# A minibinder for a staphylococcal reductase domain

Target, a Staphylococcus 3-oxoacyl-[acyl-carrier-protein] reductase domain protein: MSKTAVVTGSAGGLGKGIAERLANDGFNVVIQDINGDVLLKTEEEFKGKGYNVVAFRSDVSVKKEQQELVRFAVAEFGQLDVFVNNAGVDAVSHF

Starting design, a 65-residue minibinder: MSKIFIVYIPEYNLLIIFPLPEDAEILENPKSFEEVKEYLKRVDPTKGNMFEAILEVQAEVKRRQ

Predicted complex (target, then binder):
């Protein structure tokens, strides 16, 4: 059974790179971001490359939406093996 | 830019990876997931809350099976 990963904040930047590498290594990958438009473009790009990727748009600052993301990943792929908790309160975004 | 904090949860065979700010305090040899949760909430509250959500949902899923 293929392994499953979630990468938060993965519509672009470091998170996108991590998600792509996991997908290329054969993981099922849930990509997540608050920016739905960019997230859908990334999902389309990854699916075009043959990766088994699904998008889940959510706001990781909202507890209920954090739970929904985890439930979605388990429901979509039946298991969760790696969670890359990349998104968060990021002081670097102000520098 | 990047310290990486890694937690393995044997009960769920789950690896959780937390990219953290370069200036983040380092937690060494935690003795419980409560200590990890408190540390993460201090360093990056969003990541700490997500860690809690992961544990809650995984426990919920396991109870259904």
């Amino acid at each position: 059974m293929s392994k499953t990963a979630v990468v938060t904040g993965s519509a672009g930047g470091l998170g996108k790179g991590i998600a792509e590498r996991l997908a290329n290594d054969g993981f099922n990958v849930v990509i997540q971001d608050i920016n739905g438009d960019v997230l859908l473009k990334t999902e389309e790009e990854f699916k075009g490359k043959g990766y088994n990727v699904v998008a889940f748009r959510s706001d990781v600052s909202v507890k209920k939406e954090q739970q929904e993301l985890v439930r979605f990943a388990v429901a979509e792929f039946g298991q969760l093996d790696v969670f890359v908790n990349n998104a968060g309160v990021d002081a670097v975004s102000h520098f | 830019m990047s310290k990486i904090f890694i937690v393995y949860i044997p009960e769920y065979n789950l690896l959780i990876i937390f990219p953290l700010p370069e200036d983040a305090e380092i937690l060494e040899n935690p003795k419980s997931f409560e200590e990890v949760k408190e540390y993460l909430k201090r360093v990056d509250p969003t990541k700490g809350n997500m860690f809690e959500a992961i544990l809650e949902v995984q426990a919920e899923v396991k109870r259904r099976q």

The site combines a target strand and its flanking loops, from L80 to A87, with a target helix bearing K63, Q66, Q67, V70, R71 and V74. The binder's second strand pairs with that strand, while its second helix lies against the target helix.

All structures and binding effects here are computed estimates that have not been tested in the laboratory. Each variant is compared with its parent sequence, the best design so far, and mutations always refer to the binder.

## The helix and the paired strand

Q: What does N49S, in the binder's second helix, do?

A: Predicted binding is much stronger. N49 only grazes target Q66, whereas S49 hydrogen-bonds to it, and binder A53 gains contact with target K63. The shorter serine probably puts its polar group at a better distance from the glutamine. S49 enters the parent sequence.

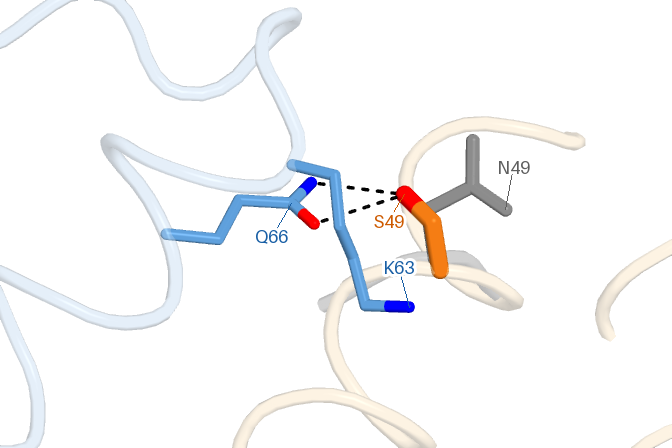
N49S beside target K63 and Q66, with the old side chain gray, the new one orange and target residues blue. These views use one predicted model apiece and draw its polar contacts as dashes; the discussion ignores those that don't recur across predictions.

Q: How does P19I, in the second strand, fare?

A: The variant is a better predicted binder, and I19 is kept. Both residues rest against target N86, but isoleucine adds a backbone hydrogen bond with target N85. Proline lacks an amide hydrogen, so replacing it plausibly extends the strand pairing. The gain comes despite a lost salt bridge between binder E52 and target K63.

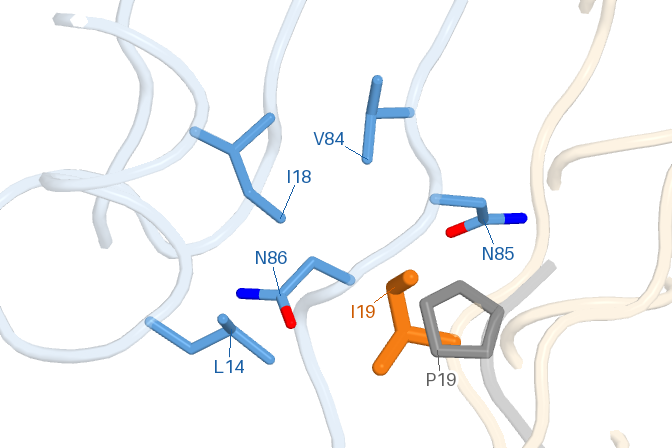
P19I with target L14, I18, V84, N85 and N86.

Q: What follows from I17M in the same strand?

A: Predicted binding is essentially unchanged, so I17 stays. Methionine preserves the backbone hydrogen bonds with target F83 and N85 and the packing against target V84. Either hydrophobic side chain seems adequate.

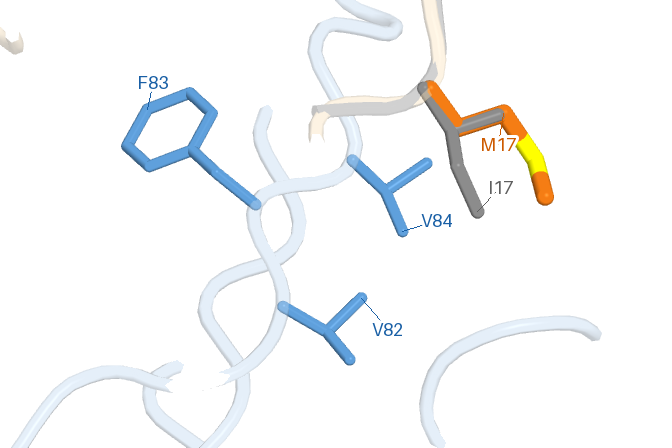
I17M with target V82, F83 and V84.

## The charged side of the helix

Q: What is the effect of E56A in the second helix?

A: It performs about equally in silico and is not adopted. E56 forms a salt bridge with target K63 and a hydrogen bond with target Q67, while alanine merely brushes Q67. Those polar bonds may be worth little more than the interactions with water they replace.

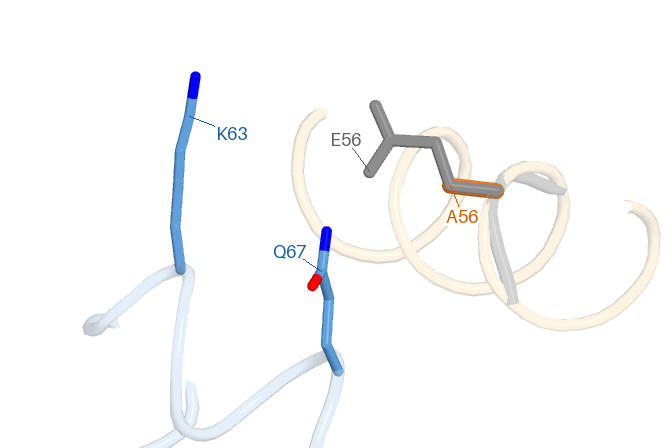
E56A with target K63 and Q67.

Q: And E60L, one turn along the helix?

A: The variant is less likely to bind, by the model, and E60 stays. The salt bridge with target R71 disappears, leucine finds no lasting partner, and the binder sits differently. That charge pair may help position the helix.

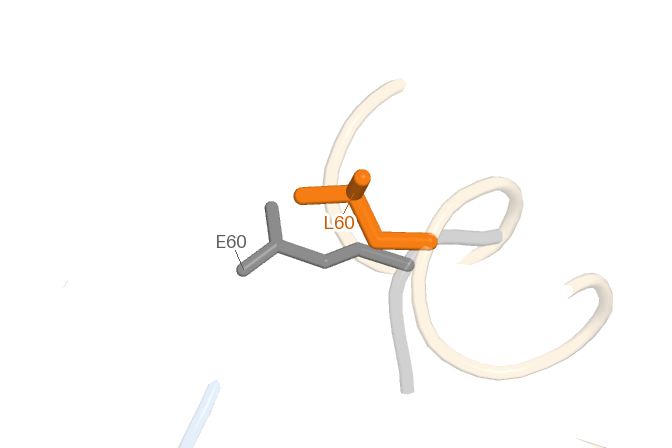
E60L, with the old binder laid onto the new pose.

## The strand ends and helix charges

Q: What happens with L14V and I19L, at opposite ends of the paired strand?

A: Predicted binding is much weaker, and neither is kept. In the parent sequence, binder L14 lies against target L80, D81 and V82, and I19 meets target N85 and N86. Now V14 meets target N86, while L19 contacts target L80, D81 and F95. The ends have traded partners, suggesting a reversed strand, although neither mutation can be blamed individually.

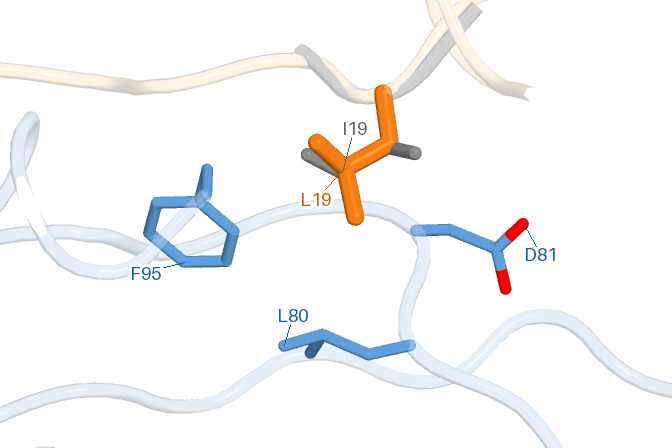
I19L with target L80, D81 and F95, the old binder laid onto the new pose.

Q: How does L14W in the strand fare with E60P in the helix?

A: The pair underperforms badly in silico and is dropped. W14 touches target L80 and bonds to its backbone, but loses leucine's packing with target D81 and V82. P60 contacts target V74 in place of the R71 salt bridge, and binder I16 leaves target F83. Tryptophan may be too bulky, and proline may distort the helix, but their effects are not separated.

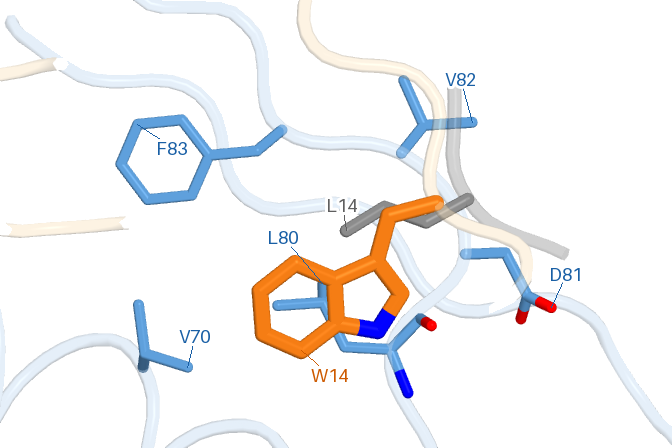
L14W with target V70, L80, D81, V82 and F83.

Q: What do the helix mutations E56R and E60D do together?

A: The model finds binding about as likely as before, so the parent sequence stands. R56 gives up the salt bridge with target K63 and only skims target Q67, while D60 still pairs with target R71. As with alanine, the acid at position 56 looks dispensable.

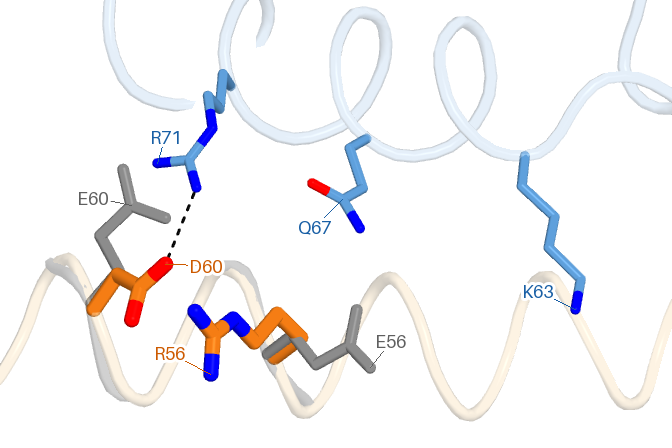
E56R and E60D with target K63, Q67 and R71.

Q: What about E60D alone?

A: This is a comparable predicted binder, and E60 remains. Aspartate holds the bridge to target R71, though binder R64 now sits near that like charge. Binder E52 regains target K63, while binder K47 loses a backbone bond to target N85. Set beside E60L, this suggests that charge matters more than length at position 60.

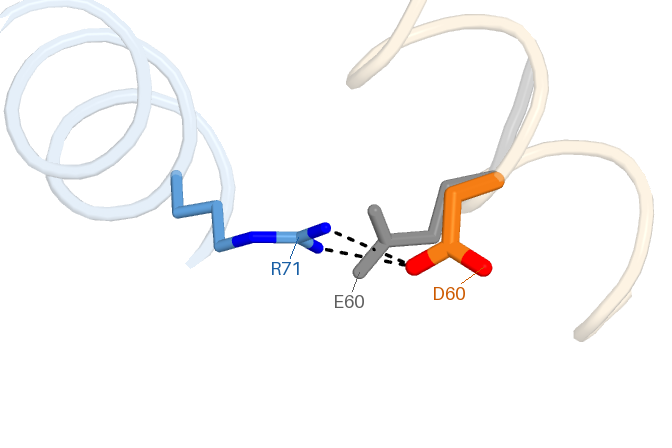
E60D with target R71.

## Where strand and helix meet the target

Q: How does F18M, in the paired strand, compare?

A: It is a poorer predicted binder, so F18 stays. Both side chains lie against target N85, but with methionine, binder I16 loses its contact with target F83. The rigid aromatic ring may support neighboring packing better than a flexible chain does.

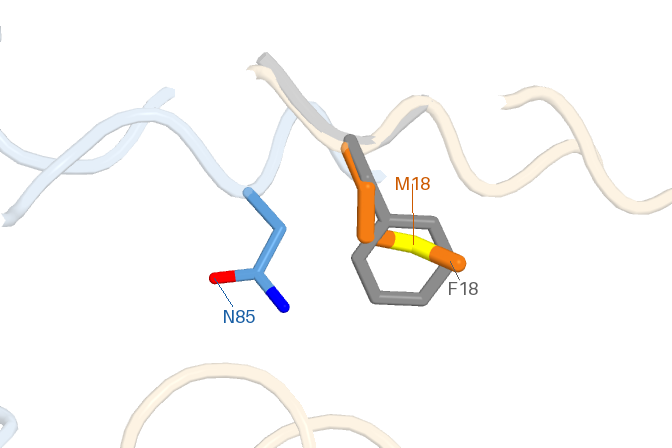
F18M with target N85.

Q: What results from I19P in the strand plus T46I in the helix?

A: Predicted binding is weaker, and both are discarded. P19 forfeits the backbone hydrogen bond with target N85. I46 keeps contact with target V60 and reaches S61, G88 and V89, but lacks threonine's backbone bond to target Q66. The decline fits the earlier advantage of isoleucine over proline at position 19, leaving the effect of T46I uncertain.

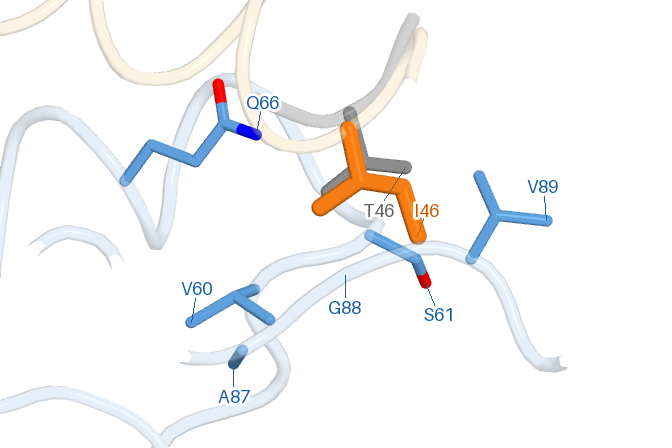
T46I with target V60, S61, Q66, A87, G88 and V89.

Q: What results from L15R in the strand plus Q58M in the helix?

A: The variant outperforms in silico, and both mutations join the parent sequence. R15 keeps leucine's backbone bonds with target D81 and F83. Q58 scarcely reaches target V74 and L80, whereas M58 settles against L80. Binder M50 gains a backbone bond to target Q66 and E52 regains target K63, while binder T46 and K47 release target V60 and N85, respectively.

Methionine plausibly suits the nonpolar L80, and arginine may complement the acidic D81, though no salt bridge appears there. Neither mutation can take the credit alone.

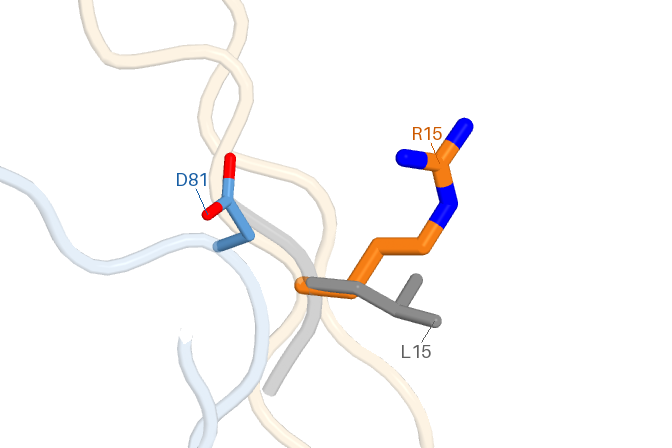
L15R with target D81.

Q: What does I16K do in the paired strand?

A: By the model, the variant is far less likely to bind, and I16 is retained. Isoleucine rests against target F83, but with lysine the binder cannot be placed reliably. Burying a charge beside that ring is a likely cost, though there are no dependable new contacts to confirm it.

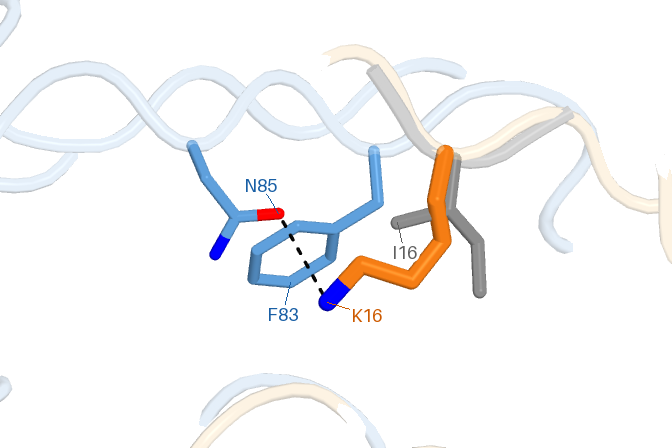
I16K with target F83 and N85.

## The binder's loops and first strand

Q: How does the loop mutation A24T fare?

A: Predicted binding holds about level, and the mutation is not carried forward. Neither residue makes sustained contact with the target, so the added hydroxyl presumably has no partner there.

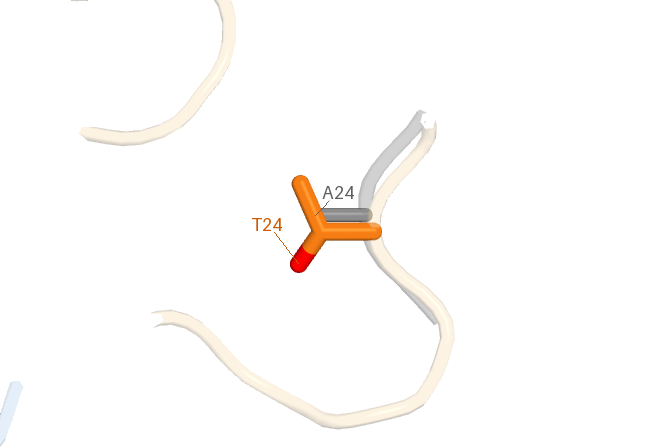
A24T in a binder loop.

Q: And I6T in the first strand with Y12F in a loop?

A: The variant roughly matches the parent sequence in silico and does not replace it. Position 6 has no consistent target contact either way, and both rings at position 12 just graze target L80. The tyrosine hydroxyl seems to add little to the interface.

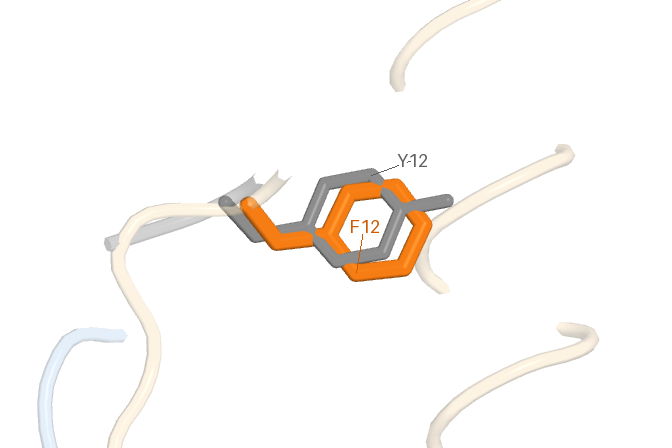
Y12F in a binder loop.

## Around target F83

Q: What happens with R15E in the paired strand and I54Y in the helix?

A: The result is a much poorer predicted binder, and neither mutation is kept. E15 retains the backbone bonds with target D81 and F83. I54 contacts target F83, while Y54 also reaches target V70 and hydrogen-bonds to target Q66 and N85. However, binder T46, S49 and M50 all lose their hydrogen bonds to Q66.

The larger tyrosine may disrupt that network, and glutamate may repel D81. Either or both could explain the decline.

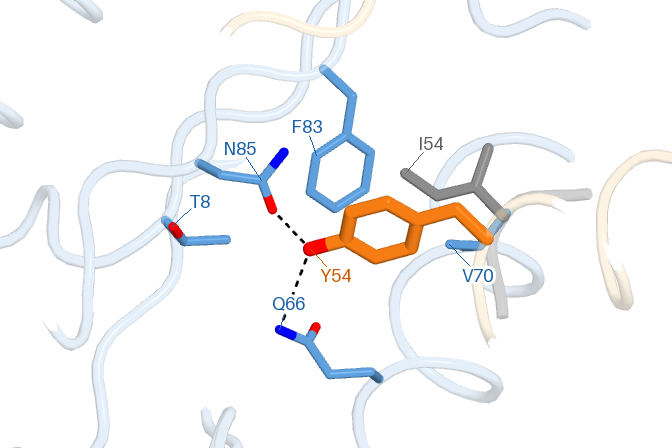
I54Y with target T8, Q66, V70, F83 and N85.

## What this target wants from a binder

The best design carries N49S, P19I, L15R and Q58M. Its interface is modeled with confidence, and its predicted binding is much stronger than that of the starting design.

Final sequence: MSKIFIVYIPEYNLRIIFILPEDAEILENPKSFEEVKEYLKRVDPTKGSMFEAILEVMAEVKRRQ

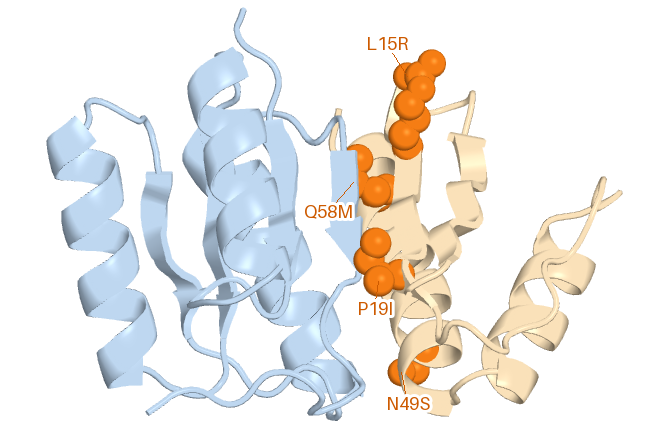
The final complex, with the target pale blue, the binder pale orange and side chains that differ from the start as orange spheres.

The predictions favor a binder strand whose backbone at positions 15, 17 and 19 pairs with target D81, F83 and N85. Position 19 does better with isoleucine than proline, and position 17 accepts isoleucine or methionine. Alongside them, the favored side chains are leucine at 14, a hydrophobic residue at 16 and an aromatic ring at 18.

On the binder helix, they favor a small hydrogen-bonding residue at 49 for target Q66 and an acid of either length at 60 for target R71. Nonpolar M50, A53, I54, V57 and V61 supply packing, and M58 is favored together with R15. Position 56 is tolerant, as are 6, 12 and 24 for the mutations tried.

The predictions argue against lysine at 16, methionine at 18, proline at 19 and loss of the acid at 60. They also disfavor the combinations L14V with I19L, L14W with E60P, and R15E with I54Y, whose new contacts come at the expense of existing ones.